# Nanobody design against a Lautropia BamE domain protein

The target is the outer membrane protein assembly factor BamE domain-containing protein from Lautropia, possibly a single domain of it.

Target sequence: MKSAKPSNTVSSQAFAPRSWRHRAWALLLAITPLGAACDFIAQKDLTPGQSTEADVRRWMGQPEMIWEESDGSRTLEYPRGPMGKETYFVTIGADGRYRRIEQVLTEENFRKVQPGMTRDQVRQILGKPGEISRFKRQNEEVWGWRYLEATQRTMFFYAHFDQDTGLLKRTDQMQDWKTSKH

Starting nanobody, numbered sequentially along the chain: EVQLVESGGGLVQPGGSLRLSCAASGRTSSIPDMAWFRQAPGQEREFVAGIRLRFGSTLYADSVRGRFTNSRDNSKNTLYLQMNSLRAEDTAVYYCAAKDSRIVLREFKAEKFDYWGQGTLVTVSS

Co-folded model of the target and the binder:
């Protein structure tokens, strides 16, 4: 006789993907909410002018890319896509000390993304995209970032590059209809 | 250790073209950035063109944008500089440079590069 009751609050409500590839992403999705909580905790535990790059890495993990600025400071890129809705740039001064953290998926930054920009220029504004799609018929490579707008709706920002020139043609912003049906 | 060997320099008429090659050998797998610099007599080395190998983006000095094309053959560990519409002011020794670090440079300044080739002379003259 099993007296154990099923828990309705067990994290098993997560609907795992059916393939190993989807299960790997589902594991990343489960970690992603914890990663977002760790990012919030890291912001509270990191002290500008005192905390080090090692402290940032301890709380935020391995950066996707490290940019060295001309003044010797560093920008650490922390994308949380494809499932996360944030991308962080962390500034480390030339003295190796933490200066600030910025969430870069914002309307202000989206307005900076202009036709004629290279992939490199767009990456320097928004960080690594969460997804890259190629459309042979339109001769385009499209970069997508998932983000939250001010009203807490999940949105996508898309940058459409010409496949041959690598130059930005246009941008789009769209609501995530899948999230609105849940 | 990384070794860089440039080739393809020579004498060319104004308006002509040359293709420079930089063959890289040694421990090249961790190199995030490669670049071409040039130095005219009495001048500092100046940036010409660069490539960020981690995502294949290319950068150009304003003076060469639209005339020079930087590219790489990953299978041969070779960086190319196609120089078109050459002008007298393009006369210089051209150097290939590489950075041996996982850190990507925002700006390609000569003092940030670890490895340098011997250079190849390009002369643009009538």

All structures and changes in binding are computed predictions, and none has been checked by measurement.

## 1. I103T

The binder's Ile103, in CDR3, packs against the target's strand residues Ile66 and Glu68. The modelled interface improves, and the mutant becomes the incumbent. Thr103 keeps the Ile66 contact and hydrogen-bonds to Glu68, so a hydroxyl probably suits this acidic neighbour better than pure hydrocarbon. Elsewhere, binder Ser57 gains a hydrogen bond to target Asp120, and binder Lys109 meets target Ser70.

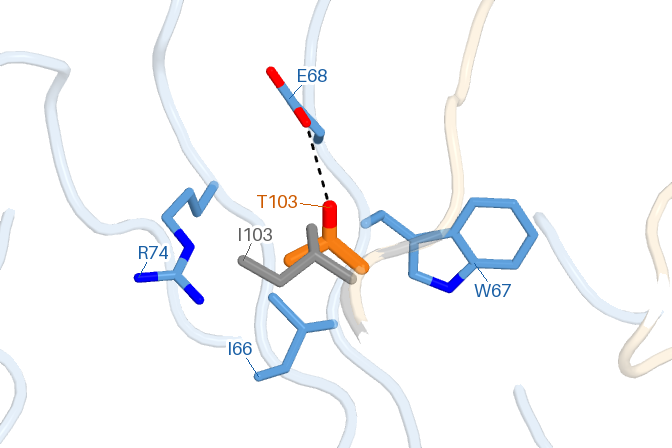
I103T beside Ile66, Trp67, Glu68 and Arg74, with the old side chain gray, the new one orange and target residues blue. These views use one predicted model apiece and draw its polar contacts as dashes; only those that persist from model to model count as bonds in the text.

## 2. F55R/V104P/L105I

Phe55 in CDR2 rests on the target's Met65, Trp67 and Arg123. In CDR3, Val104 contacts target Met65 and Trp67 and pairs its backbone with Ile66 and Glu68, while Leu105 lies against Glu68. This mutant is expected to be a much weaker binder and has no reliable pose. Proline lacks the amide hydrogen used in strand pairing, but any of the swaps could be responsible.

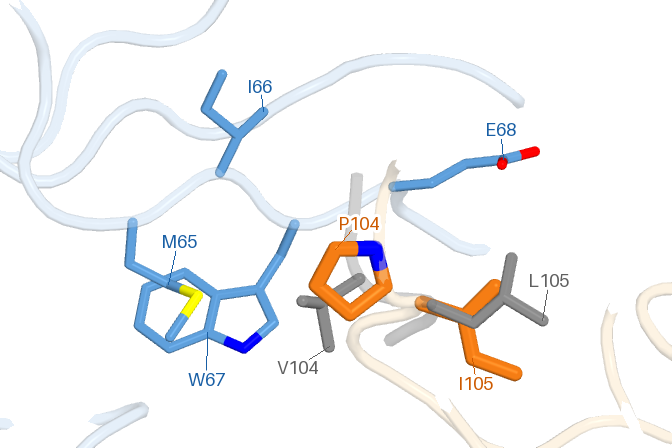
V104P and L105I with target Met65, Ile66, Trp67 and Glu68.

## 3. R52A

Arg52 in CDR2 packs on the target's strand residue Trp67 and helix residue Asp120, forming a salt bridge with the latter. The swap is predicted to be strongly deleterious, leaving the binder's placement uncertain. Alanine presumably lacks both the reach and the charge to link these sites.

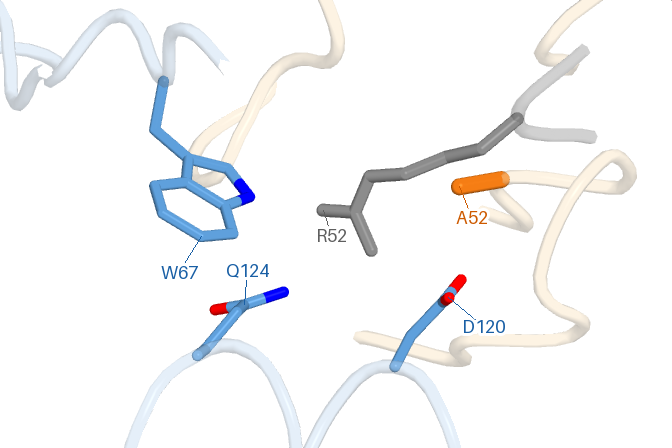
R52A with target Trp67, Asp120 and Gln124.

## 4. R52Y/R54A/T103K

Along with Arg52, this mutant replaces CDR2 Arg54, which touches target Met65 and hydrogen-bonds to the Glu64 backbone, and Thr103, which contacts target Ile66 and Glu68. The modelled interaction gets far weaker, and no dependable complex emerges. Losing the Asp120 salt bridge is a plausible cause, though the swaps cannot be separated.

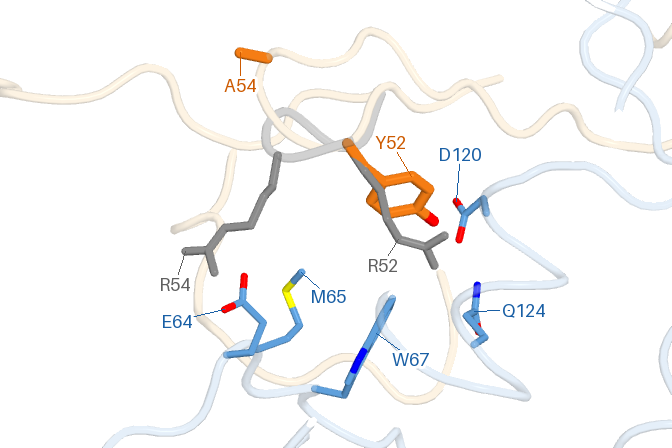
R52Y and R54A overlaid on the incumbent's pose, near target Glu64, Met65, Trp67, Asp120 and Gln124.

## 5. F55R

Here the only change is to Phe55, the ring lying on target Met65, Trp67 and Arg123. The modelled interface deteriorates sharply, with no well-defined pose. Arginine likely fits the nonpolar patch poorly and may repel Arg123. This swap alone could account for the result of mutant 2.

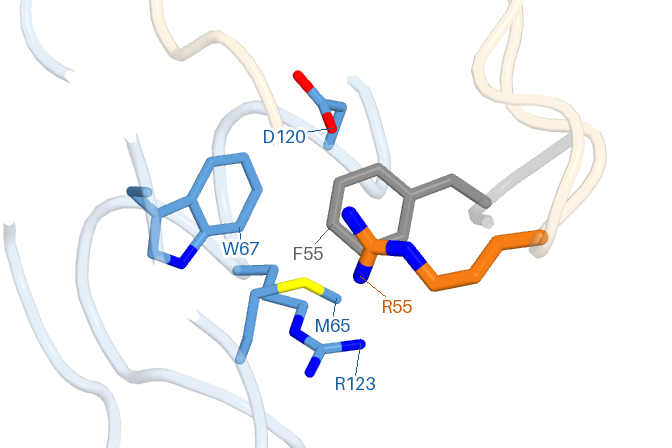
F55R with target Met65, Trp67, Asp120 and Arg123.

## 6. V104N

Val104 sets its side chain against target Met65 and Trp67, and its backbone bonds to Ile66 and Glu68. A far weaker binder is expected. Yet Asn104 keeps these contacts, while binder Lys109 leaves target Ser70 and binder Arg106 adds packing on target Gln124. The contacts do not explain so large a loss. Valine's β-branched shape, which favors strand geometry, may be what asparagine lacks.

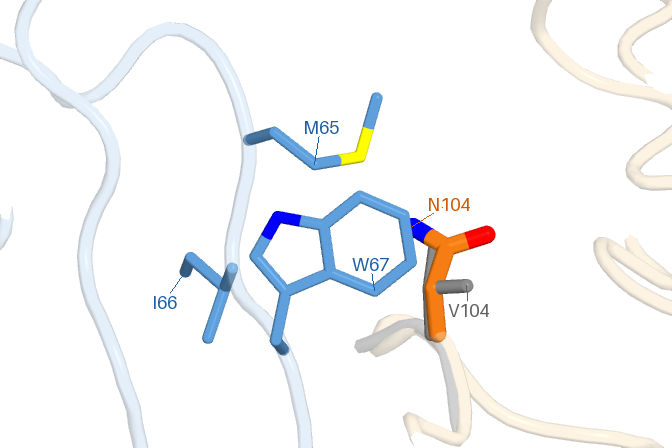
V104N with target Met65, Ile66 and Trp67.

## 7. R52L/R106K/K112L

Arg52 forms a salt bridge with target Asp120, and CDR3 Lys112 forms one with Glu68. CDR3 Arg106 packs on target Trp67 and Glu69, pairs backbones with Glu68, makes a salt bridge with Glu69 and hydrogen-bonds to Gln124. The combination is predicted to be highly deleterious and cannot be placed with confidence. Stripping positive charge from opposite an acidic surface probably hurts, but no single swap can be blamed.

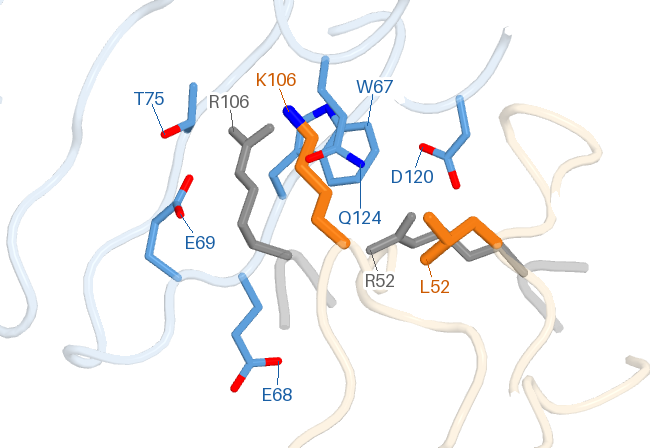
R106K and R52L overlaid on the incumbent's pose, near target Trp67, Glu68, Glu69, Asp120 and Gln124.

## 8. T103Y

Thr103 touches target Ile66 and hydrogen-bonds to Glu68. The swap is predicted to be neutral, so threonine stays. Tyr103 loses the hydrogen bond but packs on target Ile66 and Arg74, and the added contact may make up the difference.

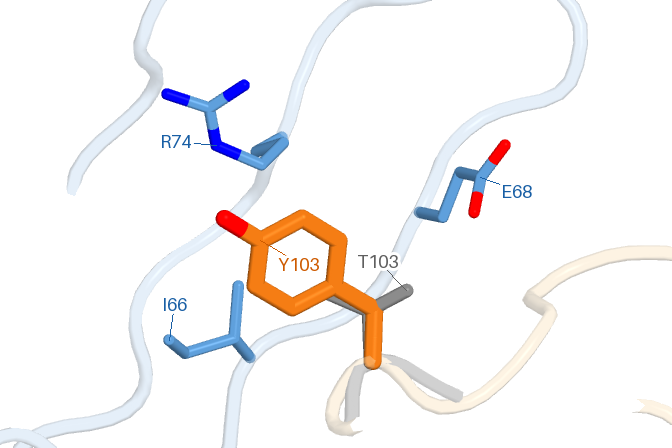
T103Y with target Ile66, Glu68 and Arg74.

## 9. K109L

Lys109 in CDR3 leans on Ser70 in a target loop. The modelled interaction is essentially unchanged, and the swap is not kept. Leu109 makes the same contact, suggesting that charge matters little here.

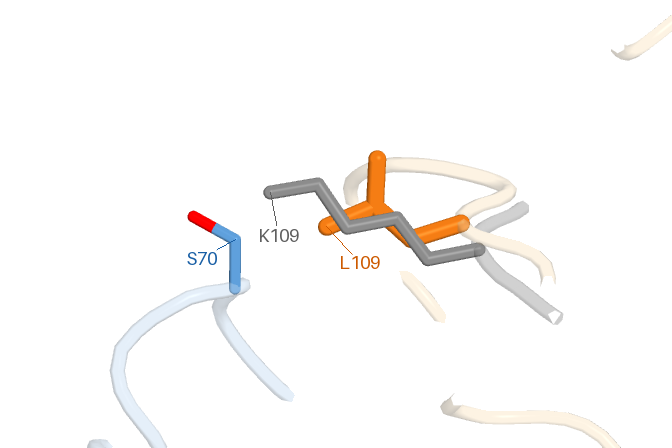
K109L with target Ser70.

## 10. L105R

The binder's Leu105 packs against target Glu68. With arginine there, the modelled interface deteriorates severely and no credible pose remains. A positive charge near glutamate looks attractive, so the contacts offer little explanation. Leucine may help hold CDR3 in shape.

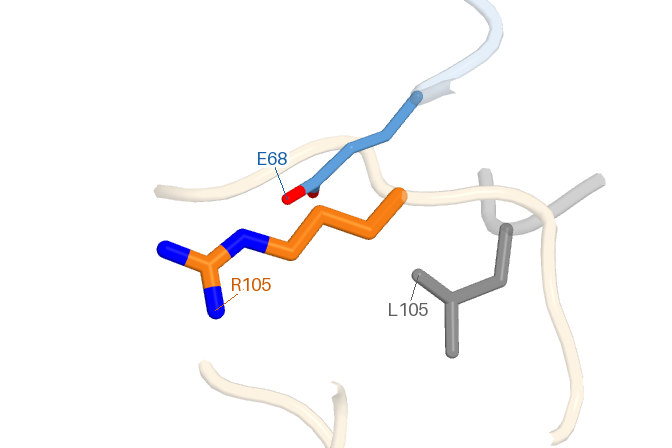
L105R overlaid on the incumbent's pose, beside target Glu68.

## 11. R52N

The binder's Arg52 spans target Trp67 and Asp120. The asparagine mutant is expected to be a much weaker binder, and its position is unresolved. A short, neutral amide can donate hydrogen bonds but apparently cannot stand in for the long, charged side chain.

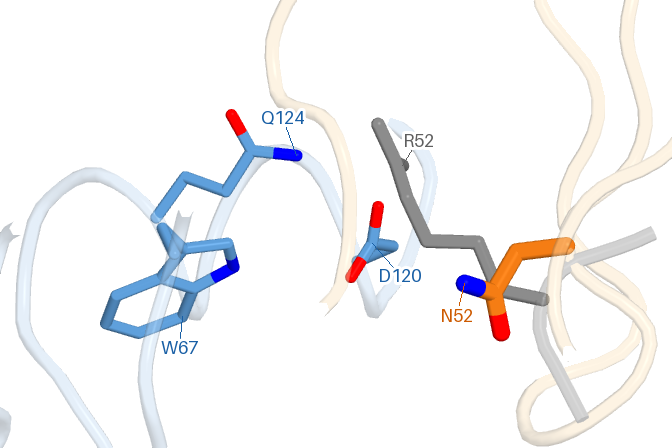
R52N with target Trp67, Asp120 and Gln124.

## 12. R106L

Arg106 ties CDR3 to the target's strand at Trp67, Glu68 and Glu69, and to its helix at Gln124. The modelled interaction gets drastically weaker, without a trustworthy pose. Leucine could preserve backbone pairing, so the likely loss is the side chain's salt bridge and hydrogen bond.

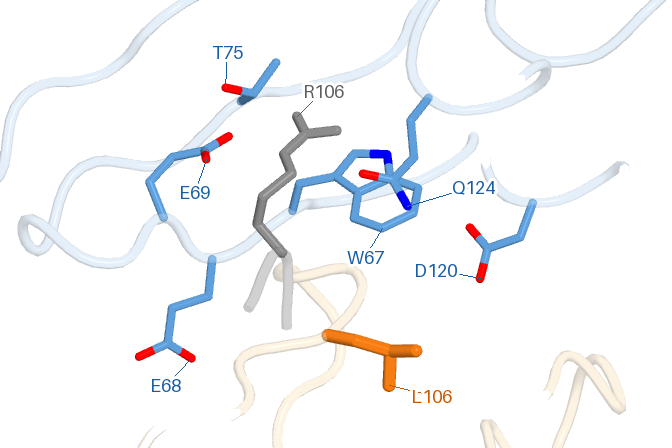
R106L overlaid on the incumbent's pose, near target Trp67, Glu68, Glu69, Asp120 and Gln124.

## 13. R52K

This swap keeps a positive charge where Arg52 meets target Trp67 and Asp120. It is predicted to be strongly deleterious, and the binder finds no settled placement. Charge alone seems insufficient: arginine's flat guanidinium group can lie against an aromatic ring while bonding to a carboxylate, which lysine does less well.

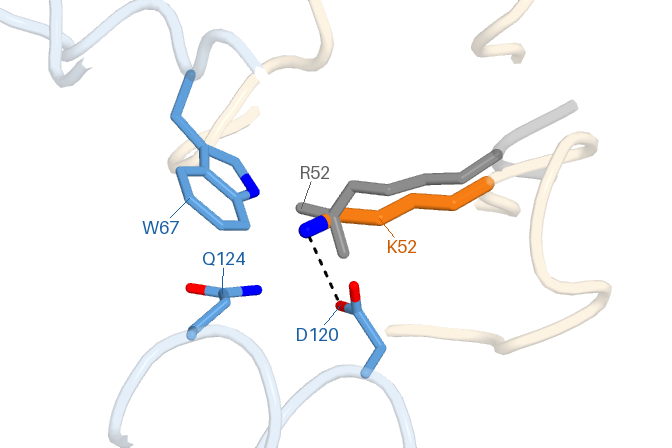
R52K with target Trp67, Asp120 and Gln124.

## 14. R52S/L53G/V104L

Arg52 contacts target Trp67 and Asp120, its CDR2 neighbour Leu53 has no consistent target contact, and Val104 pairs with the target strand beside Met65 and Trp67. The modelled interface deteriorates greatly, leaving no convincing complex. Given the single swaps at 52, losing arginine is probably enough, so little is learned about Gly53 or Leu104.

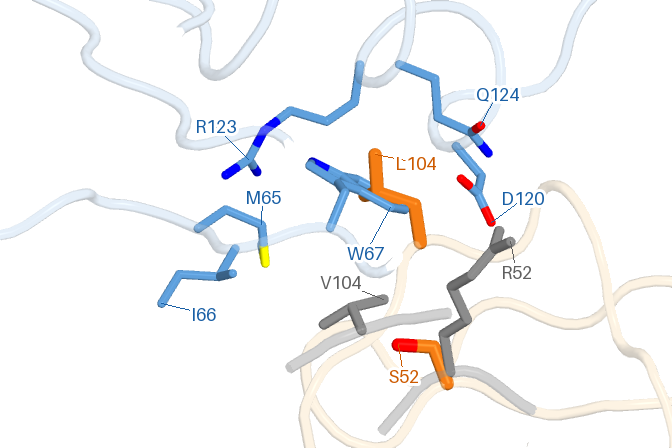
V104L and R52S overlaid on the incumbent's pose, near target Met65, Ile66, Trp67, Asp120 and Arg123.

## 15. K109R

The binder's Lys109 rests against target Ser70. The mutant is expected to be neither a stronger nor a weaker binder, and the incumbent stands. Arg109 only grazes Ser70, which again suggests that this contact contributes little.

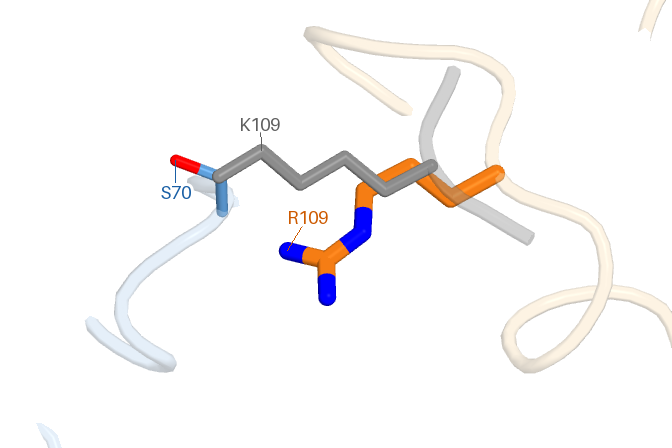
K109R with target Ser70.

## 16. L59I/V104T/K109R

Leu59 in CDR2 just brushes target Asp120. Val104 packs on target Met65 and Trp67 and pairs with the strand, and Lys109 touches Ser70. The modelled interaction gets stronger, and all these swaps are kept. Ile59 now packs on Asp120, Thr104 retains valine's contacts, and Arg109 makes only glancing contact with Ser70. Threonine is β-branched like valine, which may explain why it fits where asparagine does not. K109R alone is predicted to be neutral, so the gain probably comes from 59, 104 or both.

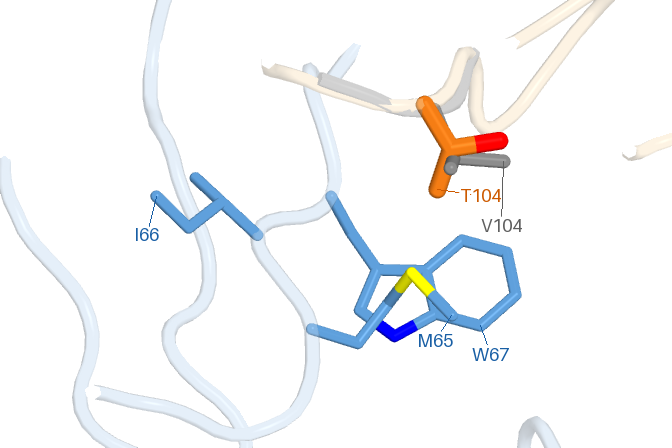
V104T with target Met65, Ile66 and Trp67.

## Final design and the target's preferences

Mutant 16 is the best overall. It carries L59I/I103T/V104T/K109R, has a confidently modelled interface and is expected to be a much stronger binder than the starting nanobody.

Final sequence: EVQLVESGGGLVQPGGSLRLSCAASGRTSSIPDMAWFRQAPGQEREFVAGIRLRFGSTIYADSVRGRFTNSRDNSKNTLYLQMNSLRAEDTAVYYCAAKDSRTTLREFRAEKFDYWGQGTLVTVSS

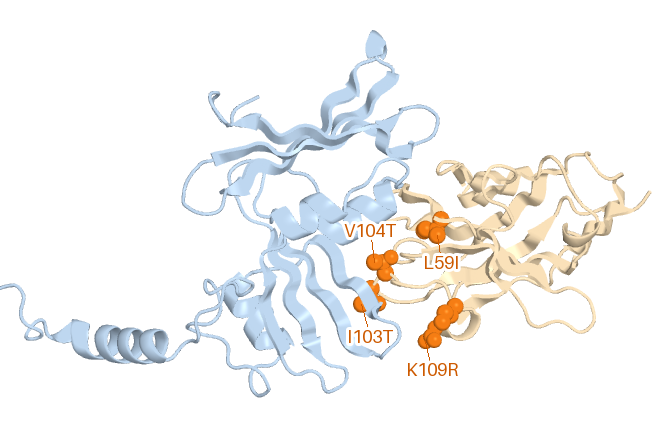
The final complex, with the target pale blue, the binder pale orange and side chains that differ from the start as orange spheres.

The predictions favor a CDR3 that pairs its backbone with the target strand at Ile66 and Glu68. They prefer a small β-branched residue at binder position 104 and leucine at 105. At 103, threonine and tyrosine do about equally well, whereas 109 accepts lysine, leucine or arginine.

Arginines at binder positions 52 and 106 appear to anchor the complex. Both pack on target Trp67, and they form salt bridges with Asp120 and Glu69 respectively. Binder Lys99 and Lys112 also pair with target Glu68 in the final model, though neither is tested alone. In CDR2, the models favor keeping Phe55, which ends up against target Arg123, with Ser57 and Ile59 meeting Asp120.

The predictions argue against replacing Arg52, even with lysine, and against leucine at 106 or asparagine at 104. They also disfavor arginine at 55 or 105: despite the acidic target surface, positive charge appears to help only in particular places.